Q: What is the target?

A: It is the allosteric (dimerisation) domain-containing protein of 2-isopropylmalate synthase LeuA, from the Terrabacteria group, possibly just one domain of it. The site comprises a strand, a nearby loop and the start of a helix.

Q: The target sequence is: MGAARLRVNRLKVEREGGRVRVDVELSHNGQTTLGHGESAEGQQPTVLAAAAATVAALNEFLPAPWRLRCDAAVTQSVAQRDTVIVELQLRSEEVEERLVGSAVADRIPEEAAVRAVLNAAERRTTPLL

The starting design, a 92-residue minibinder, is: MIKSLSELLKEYEEKGVPPDLYLEIDEEEEYGKGLLAVKLKNGNYLVAPFLEKDGKFYALSKEVSAEEYKNLDPREFFEKYAKIEDGKVVPQ

A model of the two together, with the target as the first chain:
């Protein structure tokens, strides 16, 4: 029996005044964290905001000095399906590592952004949780 | 005709009225439920409780005032106007 998997519980997307705000709730081992992200620019600002919100929520689970940062989130349409690709940086005091993840949007692209972040981070963050 | 959540969101975005979205996910029961909300020209909001499960999408719609929308709690709204019956969203 390994460690429980990170799960996404909720996603909220709100739009006002040309800005997009996203909240993401993650859970792990019965504990929840909430992350917030915003964006006003880019081709699909909800995807970037969702990725940023997910990183923020995930960071609440990580022990010092480990921290993630979202550098990019893009959507690419292939064969009439949207795929979200994200690039993260995972760092500590002496280590900096680039992580890349992706997810197909089965339901909506913003959820795929959440799952892409988890996909990018899973192997490197699971031992730290 | 039943559409997916993604098709409905895309349709509203193409019309220039991208919706707010409140989505709750249950990975074990394999469903997503929540609300969509779009602002109408008259200043009211069209709010749609929805369920997407097993590849099927169900939604209702109800027009509410802007004041009611700004004060609503999505879970309470879903429970007030909708229920899940036989895997579908139906009005109460």
């Amino acid at each position: 029996m390994g460690a429980a998997r990170l799960r996404v519980n909720r996603l909220k997307v709100e739009r006002e005044g040309g800005r997009v705000r996203v909240d993401v709730e993650l859970s792990h081992n019965g504990q929840t964290t909430l992350g917030h992200g915003e964006s006003a620019e880019g081709q699909q600002p909800t995807v970037l905001a969702a990725a940023a919100a997910t990183v923020a929520a995930l960071n609440e689970f990580l022990p010092a000095p480990w921290r993630l940062r979202c550098d990019a989130a893009v959507t690419q349409s292939v064969a009439q399906r949207d795929t979200v690709i994200v690039e993260l940086q995972l760092r500590s005091e002496e280590v900096e590592e680039r992580l890349v993840g992706s997810a197909v949007a089965d339901r909506i692209p913003e959820e795929a952004a959440v799952r892409a972040v988890l996909n990018a981070a899973e192997r490197r963050t699971t031992p730290l949780l | 005709m039943i559409k997916s959540l993604s098709e409905l969101l895309k349709e509203y975005e193409e019309k220039g009225v991208p919706p707010d979205l409140y989505l709750e996910i249950d990975e074990e029961e394999e469903y997503g439920k929540g609300l969509l909300a779009v602002k109408l020209k008259n200043g009211n909001y069209l709010v749609a409780p929805f369920l997407e499960k097993d590849g099927k999408f169900y939604a209702l719609s109800k027009e509410v005032s802007a004041e009611e929308y700004k004060n609503l709690d999505p879970r309470e709204f879903f429970e007030k106007y909708a229920k899940i019956e036989d895997g579908k969203v139906v009005p109460q």

How do they meet?

A: Binder residues 20 to 25 run along the target strand, forming backbone hydrogen bonds, while the binder's first helix covers target R107 and I108. Every structure here is computed, and each effect on binding comes from calculation rather than experiment.

Q: The first step mutates the binder with L21->I and A66->E. L21 has a backbone bond to target V13, and A66 lies off the interface. What happens?

A: The modelled interface improves, and both mutations are kept. I21 retains the bond and adds contact with target I108, as does binder L23, while binder E52 forms a salt bridge with target R107. Isoleucine suits strands and hydrophobic neighbours, though a contribution from the still distant E66 cannot be excluded.

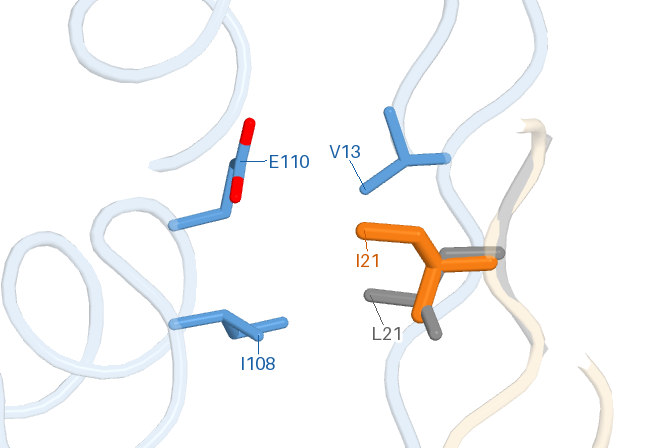
L21->I near target V13, I108 and E110, with the old side chain gray, the new one orange and target residues blue. Here and below, any dashes link polar atoms that lie close in one sampled model; the text goes by what most predictions agree on, which may be fewer bonds.

Q: What about E13->L with E27->D? E13 now has no lasting contact; E27 touches target R7, hydrogen-bonds to V8's backbone and pairs with R115.

A: The pair underperforms the best design so far in silico. L13 makes no contact, and D27 keeps only the salt bridge. Shorter reach may matter, but so may the change at 13.

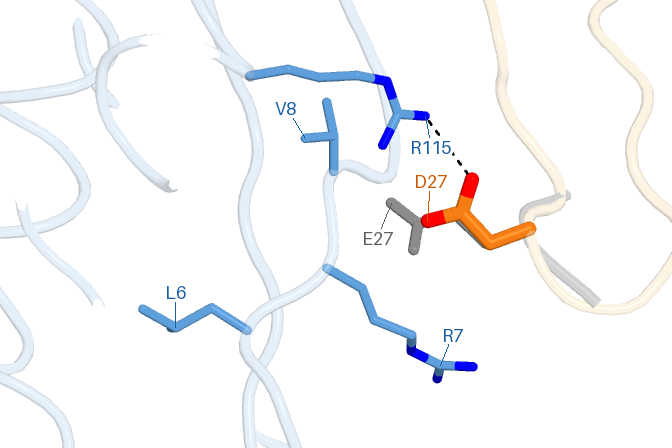
E27->D beside target R7, V8 and R115.

Q: Next come P18->K and G32->V. P18 rests against target R15, and G32 grazes target R107.

A: Together they are predicted to be helpful and are carried forward. K18 stays against R15 and adds a salt bridge to target E41, while V32 settles against R107. Either gain could outweigh the contacts that binder E27 and E52 lose.

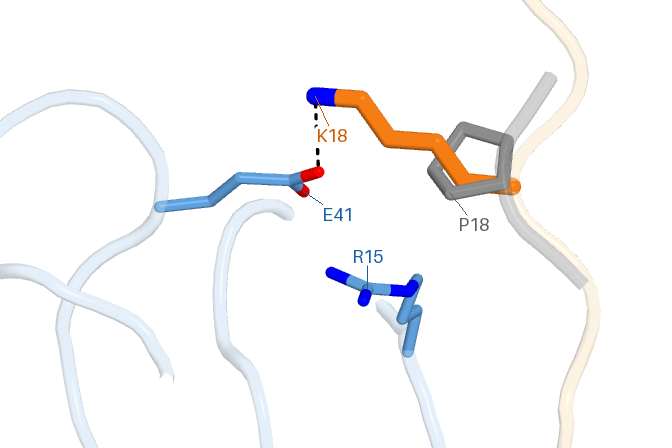
P18->K with target R15 and E41.

Q: And I21->L with I25->A? I21 touches target I108 and bonds to V13; I25 touches target V8 and E111 and has a backbone bond to N9.

A: The modelled interface deteriorates sharply. L21 loses I108, A25 only brushes V8 and N9, and binder Y22 lets go of target E14. Reduced packing at both ends of the strand probably loosens the pairing.

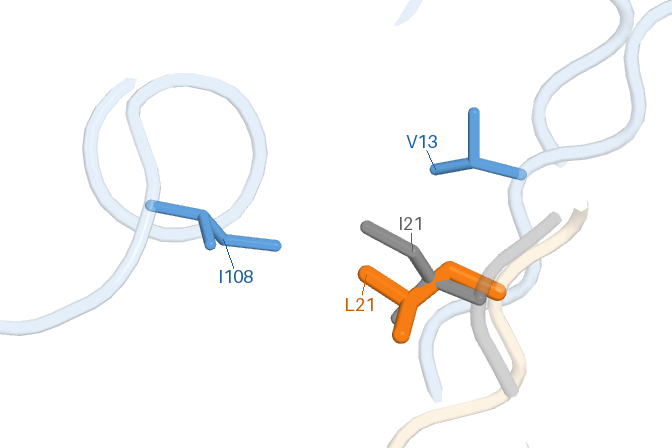
I21->L near target V13 and I108.

Q: How do D20->Y and R75->E fare? D20 hydrogen-bonds to target R15's backbone but lies against the like-charged E14, and R75 sits near target R10, also like-charged.

A: They are predicted to be harmful, despite removing those repulsions. Y20 lies on target K12 and E14 without the R15 bond, E75 makes no contact, and binder Y22 loses E14. The hydrogen bonds may be worth more than the charge relief.

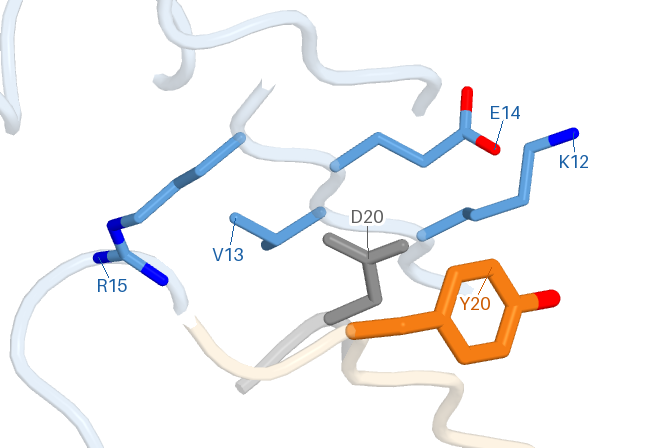
D20->Y alongside target K12, E14 and R15.

Q: Consider Y22->D and E52->S. Y22 covers target K12 and E14, hydrogen-bonding to the latter, and E52 skims target R107.

A: This design underperforms badly in silico. D22 keeps K12 and gains a salt bridge to target R10 but gives up E14, and S52 makes no contact. An exposed charge pair seems a poor substitute for a ring spanning long side chains.

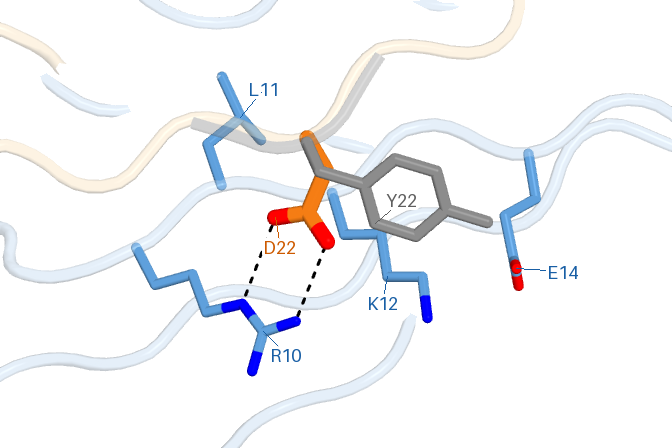
Y22->D opposite target R10, K12 and E14.

Q: What of K18->S with E28->D? K18 touches target R15 and pairs with E41, while E28 pairs with target R7.

A: The change is predicted to be harmless, with no gain, and is not kept. S18 still touches R15, and D28 preserves the R7 salt bridge. The link to E41 therefore looks dispensable.

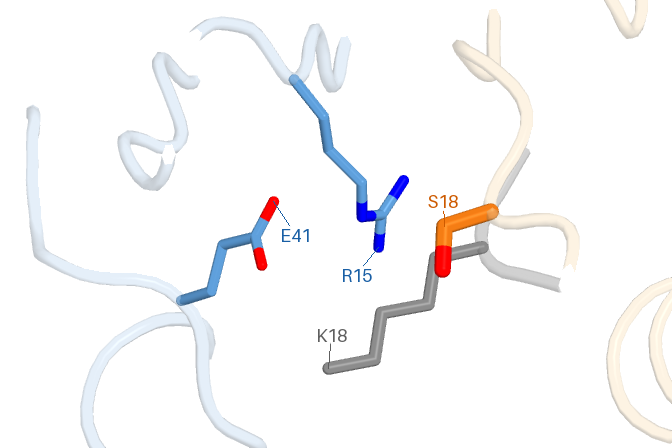
K18->S with target R15 and E41.

Q: Now take L23->A and L36->V. L23 has a backbone bond to target L11 and contacts L11 and I108; L36 is away from the target.

A: The result outperforms in silico and becomes the best design so far. A23 keeps just the backbone bond, binder L5 gains target I108, and V36 touches no target residue. A smaller side chain may let the helix settle closer, although V36 could act through the fold.

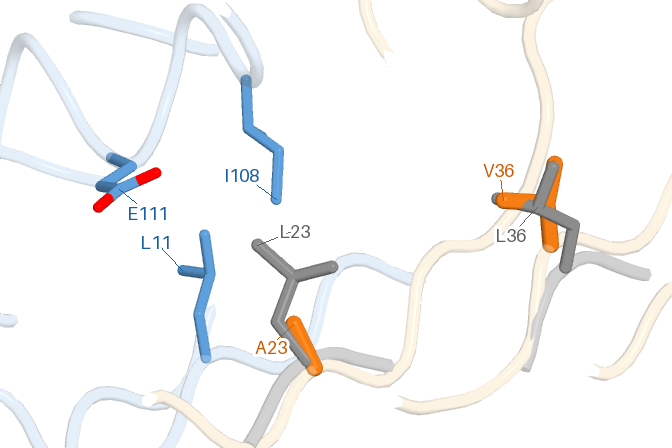
L23->A and L36->V, with target L11, I108 and E111.

Q: What follows from L9->D and K18->E? L9 lies against target I108, and K18 at this stage touches only target R15.

A: The modelled interface deteriorates greatly. E18 still meets R15, but both D9 and binder L5 lose I108. A carboxylate is probably a poor cover for that hydrophobic side chain.

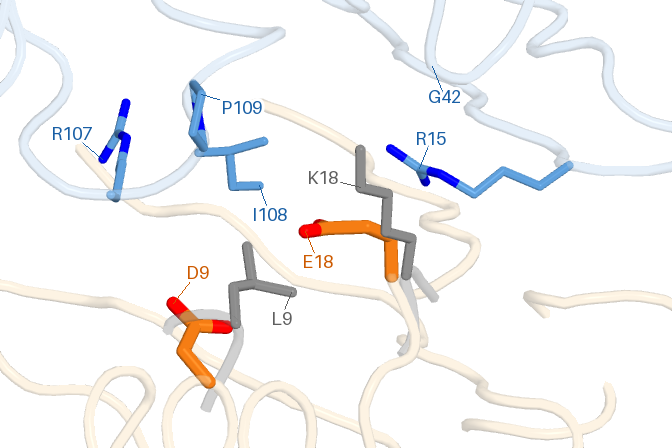
L9->D and K18->E near target R15, R107, I108 and P109.

Q: And I21->M with E27->Y? I21 holds target V13 and I108, while E27 now touches just target R7.

A: They underperform in silico. The binder moves, so that M21 bonds to the backbone of target R15, and Y27 bonds to target N9 and E111 while touching V8 and R10. Binder L5 and L9 leave I108, which may cost more than the new contacts return.

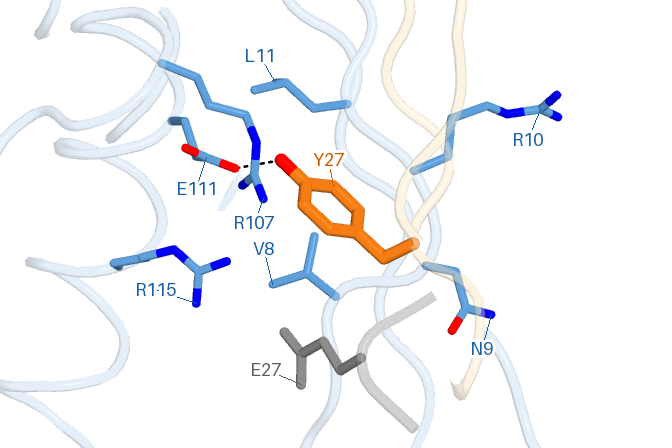
E27->Y with target V8, N9, R10 and E111, the old binder overlaid on the new pose.

Q: How about E24->D and E28->Q? E24 only brushes target N9 and R10, and E28 leans on target R7.

A: The modelled interface is essentially unchanged, so neither is adopted. D24 gains a salt bridge to R10, and Q28 stays on R7. Such exposed pairs may add little because water competes for the charges.

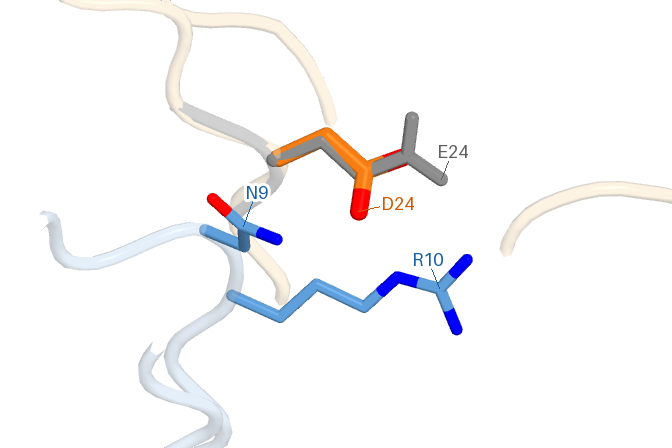
E24->D beside target N9 and R10.

Q: The next step pairs E27->R with K70->Y. E27 touches target R7, and K70 forms a salt bridge with target E16.

A: This is predicted to be very harmful. R27 reaches target L6, V8 and L118 and pairs with E122, but approaches the positive R5. Y70 loses E16, and binder L9 loses target I108. The repulsion or either loss could be responsible.

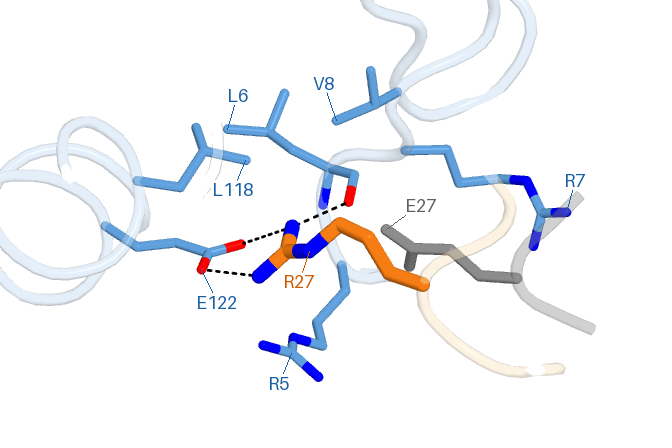
E27->R among target R5, L6, V8, L118 and E122.

Q: What do I25->F and E27->D do? I25 sits on target V8 and E111 with its backbone bonded to N9, and E27 touches target R7.

A: They perform about equally with the best design so far in silico and are not kept. F25 retains those contacts and adds target R10, L11, R107 and I108, while D27 pairs with target R115. The ring evidently fits, but the contacts do not explain why nothing is gained.

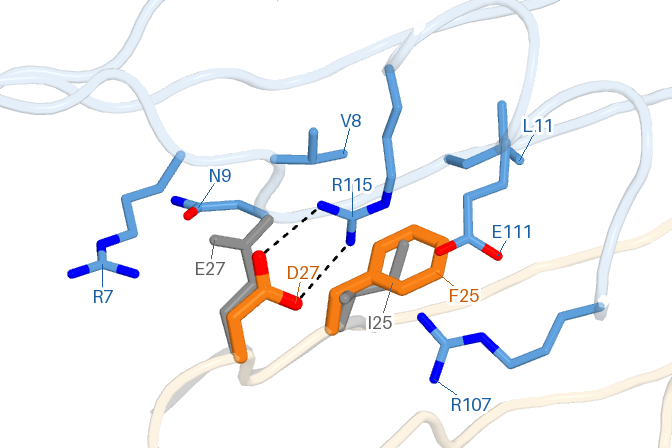
I25->F and E27->D with target V8, N9, L11, R107, E111 and R115.

Q: Then K18->I and I21->D? K18 rests on target R15; I21 bonds to target V13 and touches I108.

A: The modelled interface deteriorates severely, and the binder cannot be placed reliably, so no new contacts can be trusted. Aspartate is the likelier cause, since it disfavors strands and would put a charge beside I108.

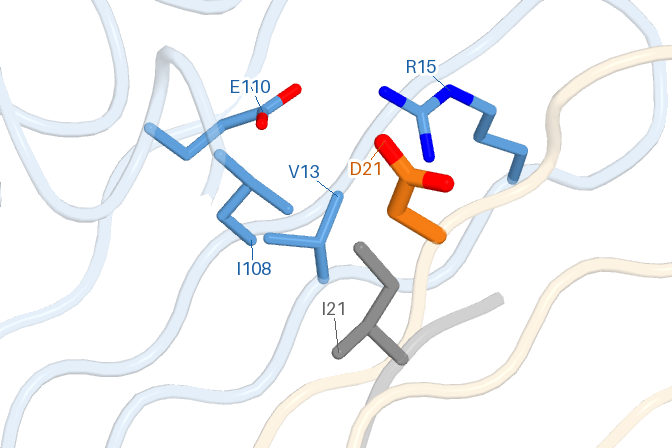
I21->D near target V13, R15, I108 and E110.

Q: What about L9->Q with V32->E? L9 contacts target I108, and V32 contacts target R107.

A: The pair underperforms by a wide margin in silico. Q9 merely grazes target I108, P109 and E110. E32 forms a salt bridge with R107 but comes near the negative target E111. Weaker hydrophobic cover and repulsion may both contribute.

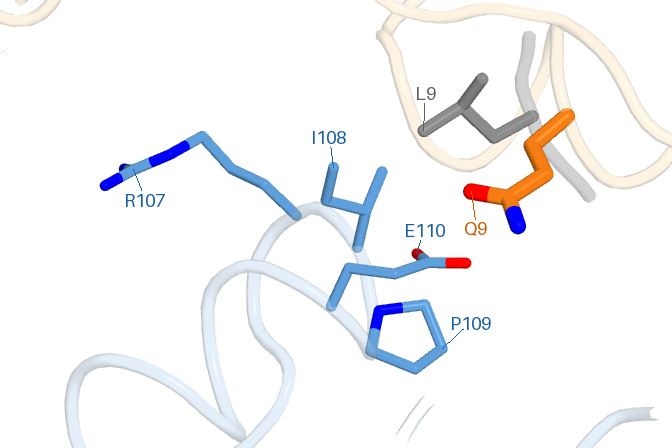
L9->Q near target I108, P109 and E110.

Q: And E27->F with V32->Y, where E27 touches target R7 and V32 touches target R107?

A: They are predicted to be strongly harmful. Y32 stays on R107, but the strand slides by two residues: binder F27, A23 and I21 now bond to target N9, V13 and R15 respectively. Binder L9 loses target I108, so this alignment probably serves the helix poorly.

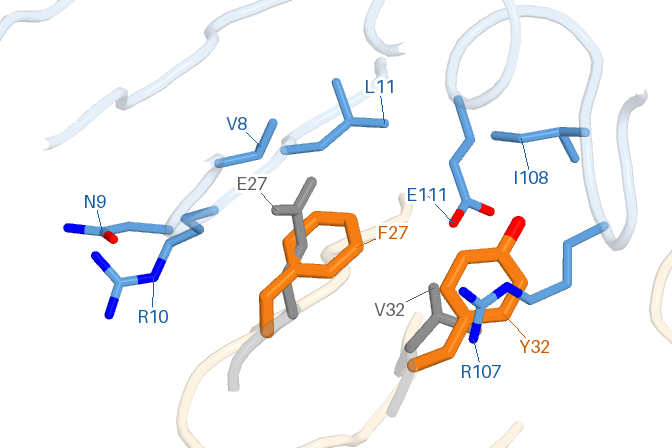
E27->F and V32->Y with target V8, N9, R107 and E111, the old binder overlaid on the new pose.

Q: How do P19->F and E27->Q turn out? P19's backbone hydrogen-bonds to target R15, and E27 lies against target R7.

A: The modelled interface deteriorates markedly, and the binder is displaced. Q27 bonds to target N9's backbone, F19 hardly reaches R15, and binder K18 and D20 lose R15 too. Tyrosine, phenylalanine and glutamine at 27 all accompany such a move, which implicates that position, though none appears alone.

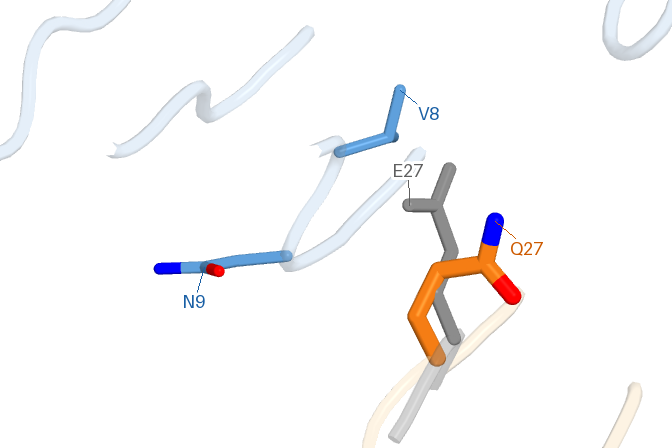
E27->Q with target V8 and N9, the old binder overlaid on the new pose.

Q: What happens with L9->M and I25->V? L9 touches target I108; I25 touches target V8 and E111 and bonds to N9.

A: This design heavily underperforms in silico. V25 keeps the same partners, whereas M9 loses I108. That points toward position 9, although valine's smaller bulk may also count.

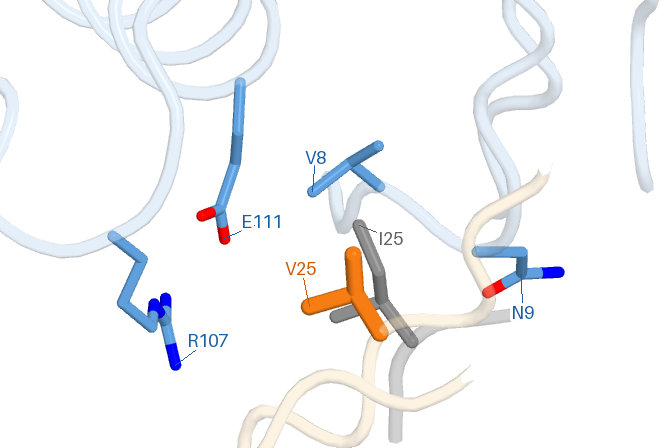
I25->V with target V8, N9 and E111.

Q: Which design is best overall?

A: The one carrying L21->I, A66->E, P18->K, G32->V, L23->A and L36->V. It far outperforms the start in silico, and its interface is confidently predicted.

Its sequence is: MIKSLSELLKEYEEKGVKPDIYAEIDEEEEYVKGLVAVKLKNGNYLVAPFLEKDGKFYALSKEVSEEEYKNLDPREFFEKYAKIEDGKVVPQ

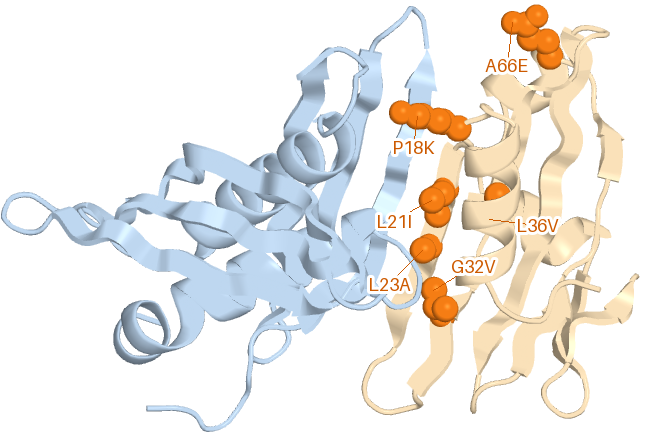
The final complex, with the target pale blue, the binder pale orange and side chains that differ from the start as orange spheres.

Q: What does this target want from a binder?

A: The predictions favor a strand with binder positions 21, 23 and 25 bonded to the backbones of target V13, L11 and N9. Isoleucine suits 21, a small alanine suffices at 23, and 25 appears to need hydrophobic bulk, either isoleucine or phenylalanine. Binder L5 and L9 join I21 around target I108, and V32 meets target R107. On the polar side, the favored design has Y22 across target K12 and E14, P19 and D20 hydrogen-bonded to target R15, and K70 paired with target E16. Positions 18, 24 and 28 tolerate some polar substitutions.

Because mutations come in pairs, individual roles remain inferences. Still, the predictions argue against charged or polar residues facing target I108, replacing L9 even with methionine, shrinking 25, and aromatics or glutamine at 27. They also favor preserving the strand alignment and hydrophobic packing over adding salt bridges.